A tyrosine sits beside a strip of aliphatic side chains on the archaeal ribonuclease VapC, with a tryptophan close by and aspartates at the edges. This site is the target of a 64-residue minibinder made of two helices.

Target sequence: MKLVDASFLIDYAKGDDAAIAYLITHDDEEIGASTIVLSELYRGLMITQEMPQEEAMSKYEWVEPVSFTNTAAAEAAKIYAELRADGEMINKSDIYIAGTARSLGVPLVVGDDHFSSIDDLDIETYRG

Starting binder: SRELEYAHLQDPLVQLGIQRLRQVKAELAEAGVTDEDTIRRISEATVAEQVAIIKAHMAEFEAQ

Predicted structure:
């Protein structure tokens, strides 16, 4: 399994070449996303486009939803402390997403390098 | 049906592109092509072609 961030799924939905190419070339692993990521995407569809809930959820049914567990919460707290100590703070939702990936020991596929300051996390980028 | 078990792991819009890349890699292997740079170049060209096809489908769907 690999986890993707919100930027990946937004870029894919917009027809981004790199996001599409990533899915074509990484067909042997399940693609998952934190339910935190999915909630952001559903909010965009349901509020901005007035899409019914069932339809919004169906747009991402090919993505395995990954819950924010107690173990992920503990990892996120450790990541917060590590980043604060290094002066490399990022937003809280990205910390929760990173905590989920690190708790599972799975790669996190992201659109930029600000996750690269997080130790013991396999970061992949689709943007080259 | 093994393909049915993998359908929930793959977006239907990209599924044909995945199958096409697998087919091209299999054809290269069957032809005895082992050069890593040649395989990479052909694979990248195949992916670029499939990306263009997928983007065209996305644009046509939104235009309806």
């Amino acid at each position: 399994m690999k986890l993707v961030d919100a930027s990946f799924l937004i870029d894919y939905a917009k027809g981004d070449d790199a996001a599409i190419a990533y899915l074509i070339t990484h067909d042997d692993e399940e693609i998952g996303a934190s339910t935190i990521v999915l909630s952001e995407l559903y909010r965009g569809l349901m509020i901005t486009q007035e899409m019914p809930q069932e339809e919004a959820m169906s747009k991402y049914e090919w993505v395995e939803p990954v819950s924010f567990t107690n173990t992920a919460a503990a990892e996120a707290a450790k990541i917060y402390a590590e980043l604060r100590a290094d002066g490399e703070m990022i937003n809280k939702s990205d910390i929760y997403i990173a905590g989920t990936a690190r708790s599972l020991g799975v790669p996190l596929v992201v659109g930029d390098d600000h996750f690269s300051s997080i130790d013991d996390l396999d970061i992949e980028t689709y943007r080259g | 049906s093994r393909e049915l078990e993998y359908a929930h792991l793959q977006d239907p819009l990209v599924q044909l592109g995945i199958q096409r890349l697998r087919q091209v890699k299999a054809e290269l292997a069957e032809a005895g092509v082992t050069d890593e740079d040649t395989i990479r170049r052909i694979s990248e060209a195949t992916v670029a072609e499939q990306v263009a096809i997928i983007k065209a489908h996305m644009a046509e769907f939104e235009a309806q």

At the start, binder helix 1 covers target Tyr12, Trp62, Leu23, Ile24 and Asp27, while helix 2 lies along target Asp17, Ile20, Ala21 and Ile24. Every structure here, and every gain, loss or tie, is computed rather than measured. All mutations are in the binder and are made on the working design, the best one so far.

## Design 1

As long as Asp11Ile/Val47Phe is included, the binder is predicted to fall far short of the starting design. No reliable pose emerges. Isoleucine cannot make Asp11's hydrogen bonds to target Tyr12 and Trp62, and phenylalanine may be too large for Val47's place against target Ala21, Ile24 and Thr25.

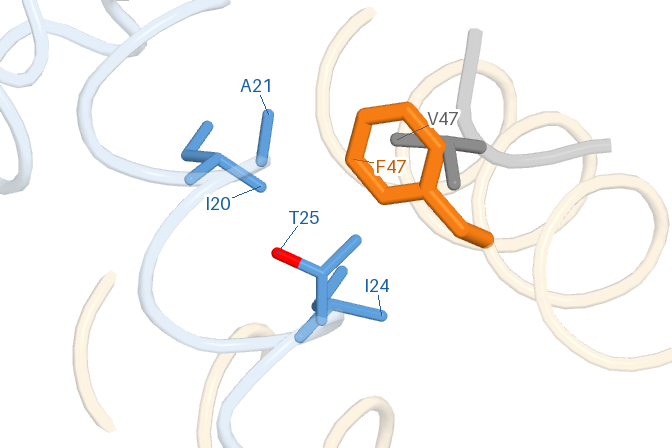
Val47Phe, with the old side chain gray, the new one orange, and target Ile20, Ala21, Ile24 and Thr25 blue. The close-ups each come from a single predicted structure, whose polar contacts are dashed; some don't hold up in repeat predictions, and the text doesn't count them.

## Design 2

Predicted affinity after Arg2Lys/His8Lys/Glu62Leu stands far above that of the start, and this becomes the working design. None of the new side chains holds a steady contact, but the pose shifts. Binder Glu3 gains a salt bridge to target Lys59 and a hydrogen bond to target Gln49, and the backbone of binder Ser1 bonds to target Glu55. These gains may outweigh some lost helix 2 packing.

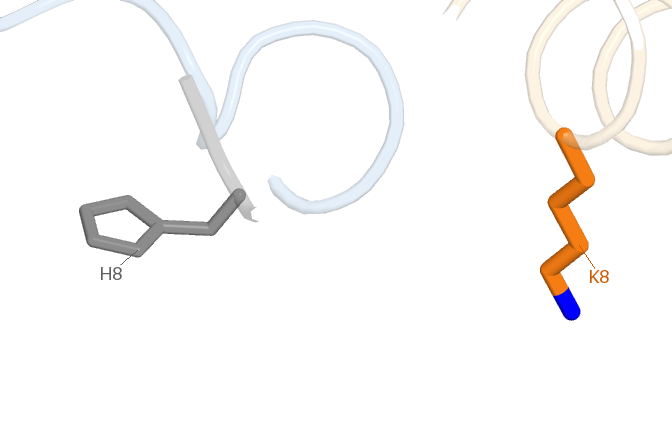
His8Lys, with the old binder laid onto the new pose and no target residue near enough to draw.

## Design 3

Val51Asn/Ile54Tyr makes the modelled hold on the target much looser. The new pose is uncertain. Val51 rests on target Asp17 and Ala21, and Ile54 on target Ile20, so a polar amide or a bulky ring may suit this close packing poorly.

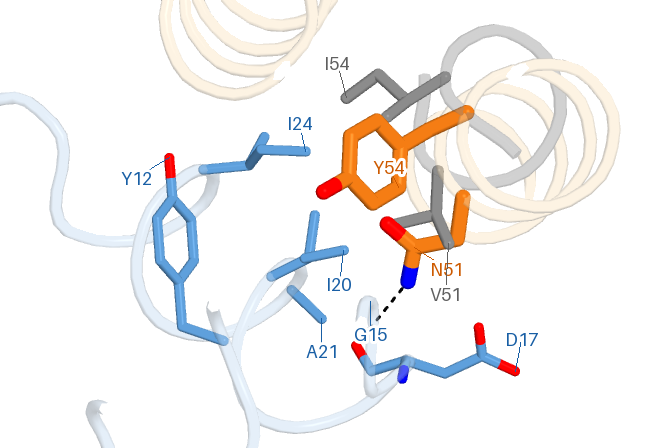
Val51Asn/Ile54Tyr near target Tyr12, Asp17, Ile20, Ala21 and Ile24.

## Design 4

With Ala7Gln/Arg22Asn/Val51Trp, the binder is expected to grip far worse, and it cannot be placed with confidence. Neutral asparagine cannot replace Arg22's salt bridge to target Asp27, and tryptophan probably crowds the space that Val51 fills.

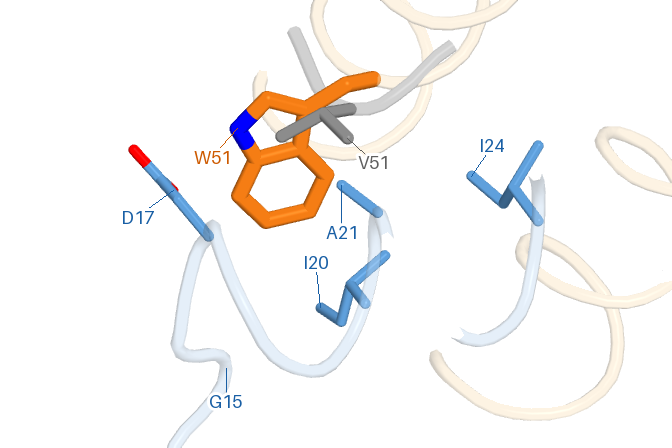
Val51Trp near target Asp17, Ile20, Ala21 and Ile24.

## Design 5

For Ser43Val/Ala59Glu, the computed consequence is that binding improves, and both mutations join the working design. Neither position contacts the target steadily, before or after. Binder Leu21 picks up packing on target Asp27, while binder Lys55 loses its hydrogen bond to the backbone of target Gly15. These small changes do not clearly explain the gain.

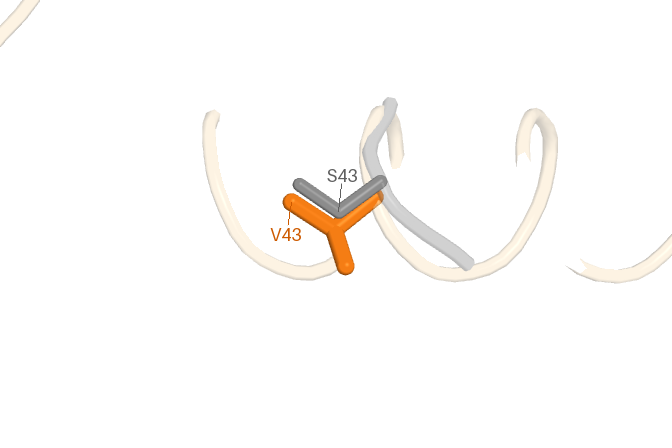
Ser43Val, with no target residue within drawing distance.

## Design 6

With Ala7Trp/Val14Leu, the binder ranks far below the working design in predicted binding. Ala7 only grazes target Lys59, whereas Trp7 spreads over it and target Tyr12, Ala13, Tyr60 and Trp62. Leu14 trades target Ile20 for Ile24, and binder Glu3 loses its salt bridge. The extra bulk may buy contact at the expense of the existing fit.

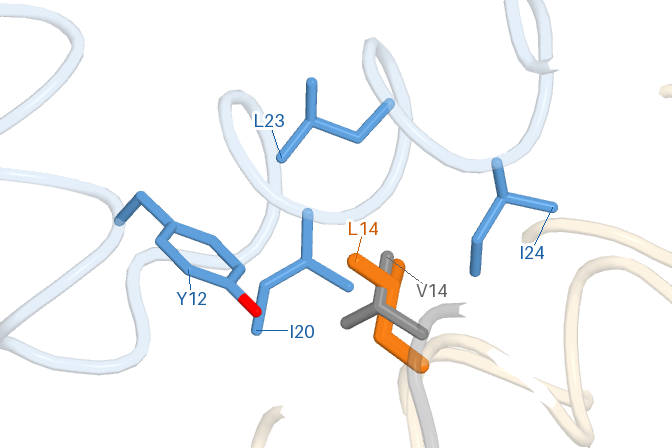
Val14Leu among target Tyr12, Ile20, Leu23 and Ile24.

## Design 7

Carrying Leu21Asp/Val51Ile, the binder is expected to underperform the working design by a wide margin. Leu21 lies against target Ile24, Thr25 and Asp27. Its replacement packs only on Ile24 and brings a negative charge near Asp27, which probably repels it. Ile51 reaches target Ile20, while binder Ile54 loses that contact.

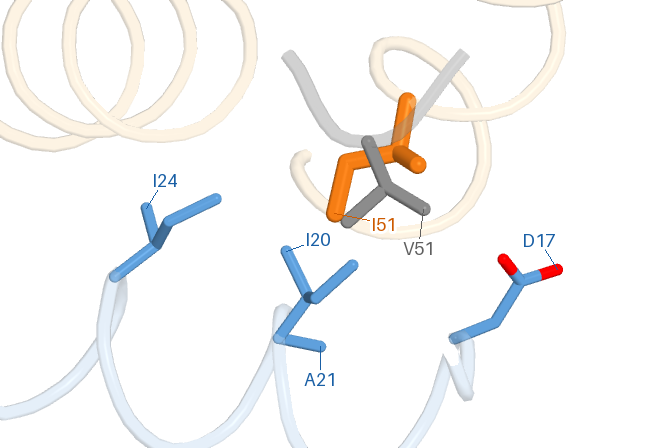
Val51Ile beside target Asp17, Ile20, Ala21 and Ile24.

## Design 8

Computed affinity after Glu3His/Tyr6Arg/Lys8Met stands far below that of the working design. The binder moves, and position 3 leaves target Gln49 and Lys59 for Glu29 and Glu30. Arg6 pairs with target Glu64, Met8 has no steady partner, and binder Leu4 comes off target Glu55 and Lys59. The new contacts apparently do not repay the old.

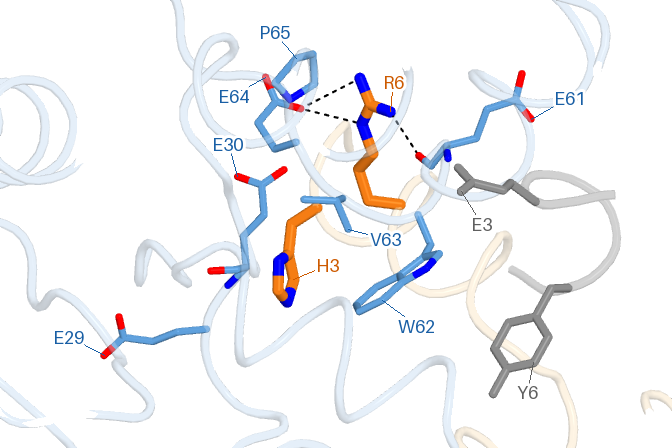
Glu3His/Tyr6Arg, with the old binder laid onto the new pose, near target Glu29, Glu30, Glu61, Trp62 and Glu64.

## Design 9

Leu4Tyr/Val14Leu leaves the predicted hold much looser. Tyr4 gains target Met51 but gives up Ser58, and Leu14 again exchanges target Ile20 for Ile24. Binder Ile18, Leu21 and Arg22 also lose contacts, suggesting that the larger side chains unsettle the rest of helix 1.

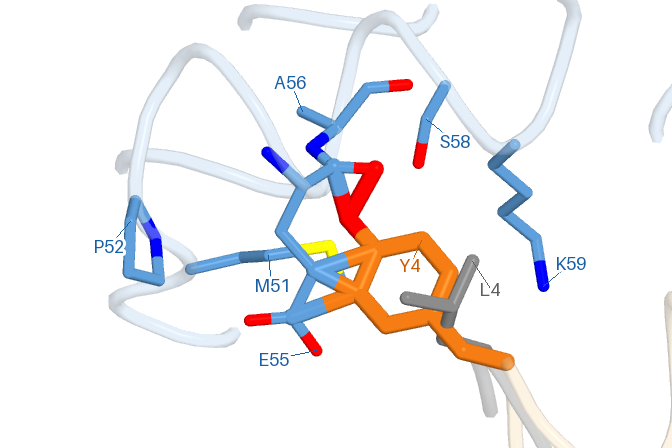
Leu4Tyr beside target Met51, Glu55, Ser58 and Lys59.

## Design 10

With Ser1Asn/Asp11Ala/Arg22Pro, the modelled grip is far worse, with no dependable pose. Alanine cannot keep Asp11's hydrogen bond to target Tyr12. Proline removes the charge facing target Asp27 and, lacking a backbone NH, may also distort helix 1.

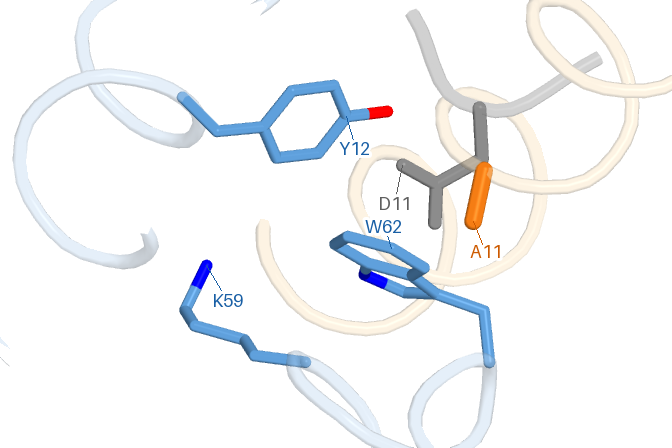
Asp11Ala near target Tyr12, Lys59 and Trp62.

## Design 11

For Asp11Arg/Ile18Arg/Ala56Lys, predicted binding holds about level, and the mutations are not carried forward. Arg11 packs on target Trp62 instead of bonding to Tyr12. Arg18 preserves the packing on target Leu23, Ile24 and Asp27 and adds hydrogen bonds to the nearby backbone, while binder Arg22 loses its salt bridge. Lys56 has no steady contact. The gains and losses may cancel.

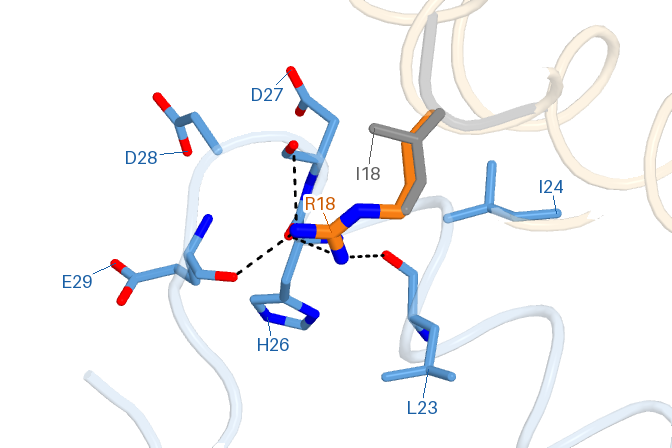
Ile18Arg alongside target Leu23, Ile24, His26, Asp27 and Glu29.

## Design 12

With Gln10Asn/Val47Ile, the binder is predicted to rank far below the working design, and its placement is unresolved. Both changes are chemically modest. Asparagine may be too short for Gln10's hydrogen bond to the backbone of target Tyr12, and isoleucine may overfill Val47's place, as phenylalanine might.

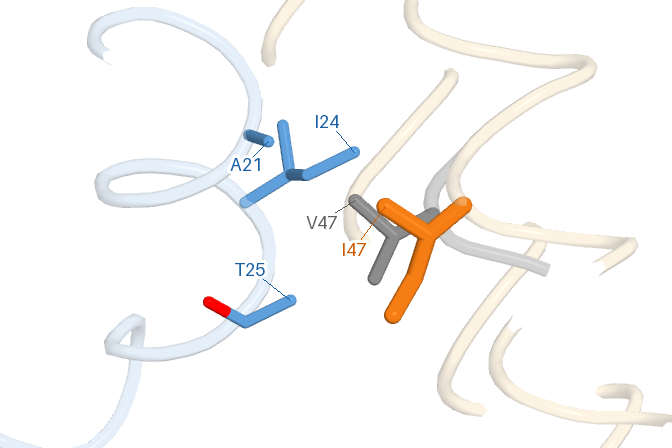
Val47Ile facing target Ala21, Ile24 and Thr25.

## Design 13

As long as Leu4Tyr/Lys55Asn is present, the binder is expected to underperform the working design. Tyr4 keeps target Glu55 but loses Ser58 and Lys59. Asn55 turns the salt bridge with target Asp17 into a hydrogen bond, so either thinner packing or the lost charge could be responsible.

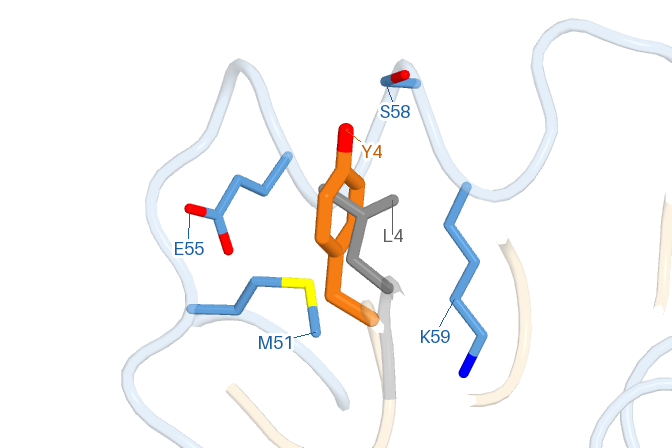
Leu4Tyr with target Met51, Glu55, Ser58 and Lys59.

## Design 14

Modelled affinity after Glu3Ile/Val14Thr stands far below that of the working design. Ile3 touches target Gln49, Met51 and Lys59 but cannot form glutamate's polar bonds. Thr14 bonds to target Tyr12 and loses Ile20. The missing salt bridge and a hydroxyl in a largely nonpolar patch are both plausible costs.

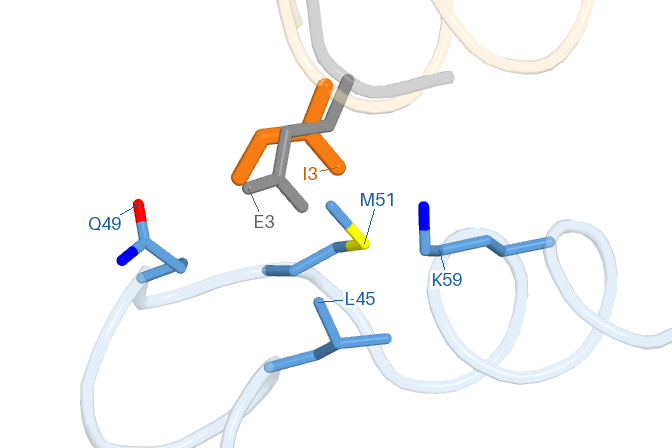
Glu3Ile near target Leu45, Gln49, Met51 and Lys59.

## Design 15

The computed effect of Ala7Gly/Lys25Arg/Val51Ala is a much looser hold. The pose changes, separating binder Glu3 from target Gln49 and Lys59. Arg25 does not retain Lys25's salt bridge to target Asp27, and Ala51 meets target Ile20 rather than Asp17 and Ala21. Glycine may also make helix 1 less stable.

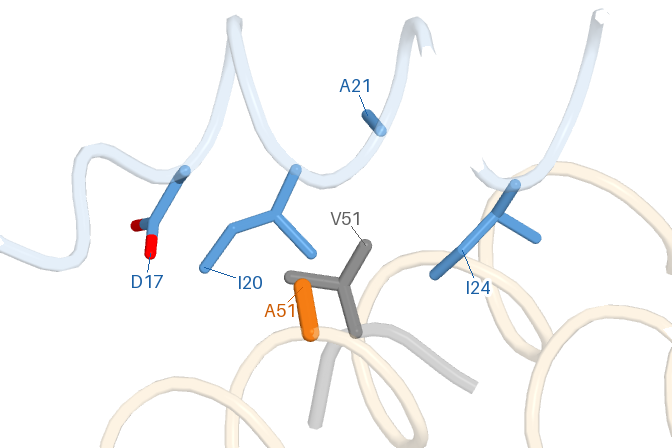
Val51Ala opposite target Asp17, Ile20, Ala21 and Ile24.

## Design 16

With Tyr6Glu/Leu21Phe/Arg22His, the binder is predicted to grip far worse and finds no convincing pose. Tyr6 only brushes the target, whereas Leu21 and Arg22 both engage target Asp27. Mostly neutral histidine is probably a poor partner for that charge, and phenylalanine may not fit where leucine does.

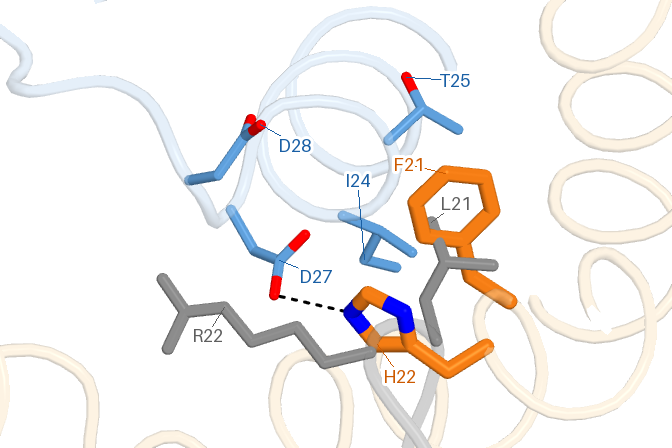
Leu21Phe/Arg22His near target Ile24, Thr25, Asp27 and Asp28.

## Design 17

For Glu3Asp/Pro12Phe, predicted binding improves, and both mutations are kept. The shorter Asp3 lets go of target Gln49 but retains the salt bridge to Lys59. Phe12, like proline, has no steady contact, though it may let helix 1 settle differently. Binder Ala7 now packs on target Lys59, binder Lys8 bonds to the backbone of target Ser58, and binder Gln10 reaches target Ile20. Neither mutation can be credited alone.

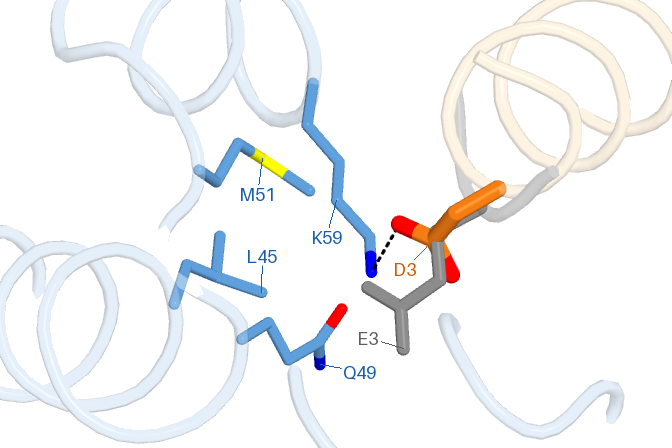
Glu3Asp near target Leu45, Gln49, Met51 and Lys59.

## What the target wants

Design 17 is the best overall, combining its own mutations with those of designs 2 and 5, and is predicted to bind far better than the start.

Final binder: SKDLEYAKLQDFLVQLGIQRLRQVKAELAEAGVTDEDTIRRIVEATVAEQVAIIKAHMEEFLAQ

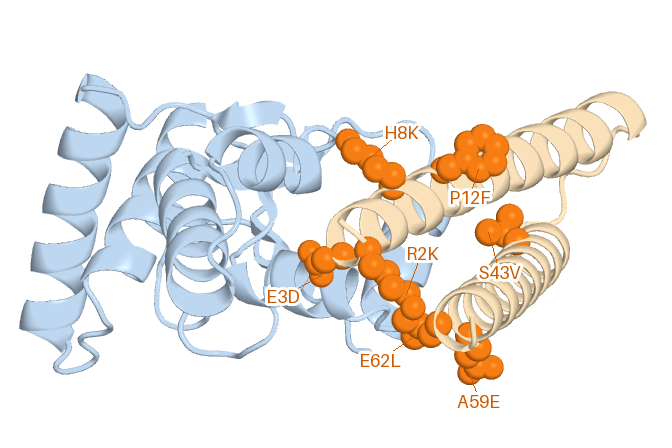
The whole final complex, with the target pale blue, the binder pale orange and side chains that differ from the start as orange spheres.

The predictions favor a closely fitted aliphatic core, with binder Val14, Ile18, Leu21, Val47, Val51 and Ile54 covering target Tyr12 and the strip from Ile20 to Thr25. Binder Gln10 and Asp11 add hydrogen bonds to target Tyr12, although arginines at positions 11 and 18 are tolerated together.

Around this core, they favor complementary charges: an acid at binder position 3 for target Lys59, binder Arg22 and Lys25 for target Asp27, and binder Lys55 for target Asp17. In the final model, binder Lys8 also pairs with target Glu61, and binder Leu4 covers target Glu55, Ser58 and Lys59. Positions with little direct contact deserve attention too, since most of the retained mutations arise there.

The predictions disfavor designs that enlarge binder Leu4, Val14 or Val47, replace Val51, put an acid next to target Asp27, remove the charge at binder positions 3, 22 or 55, or introduce glycine or proline into helix 1. Because every design changes several residues at once, each of these preferences remains an inference.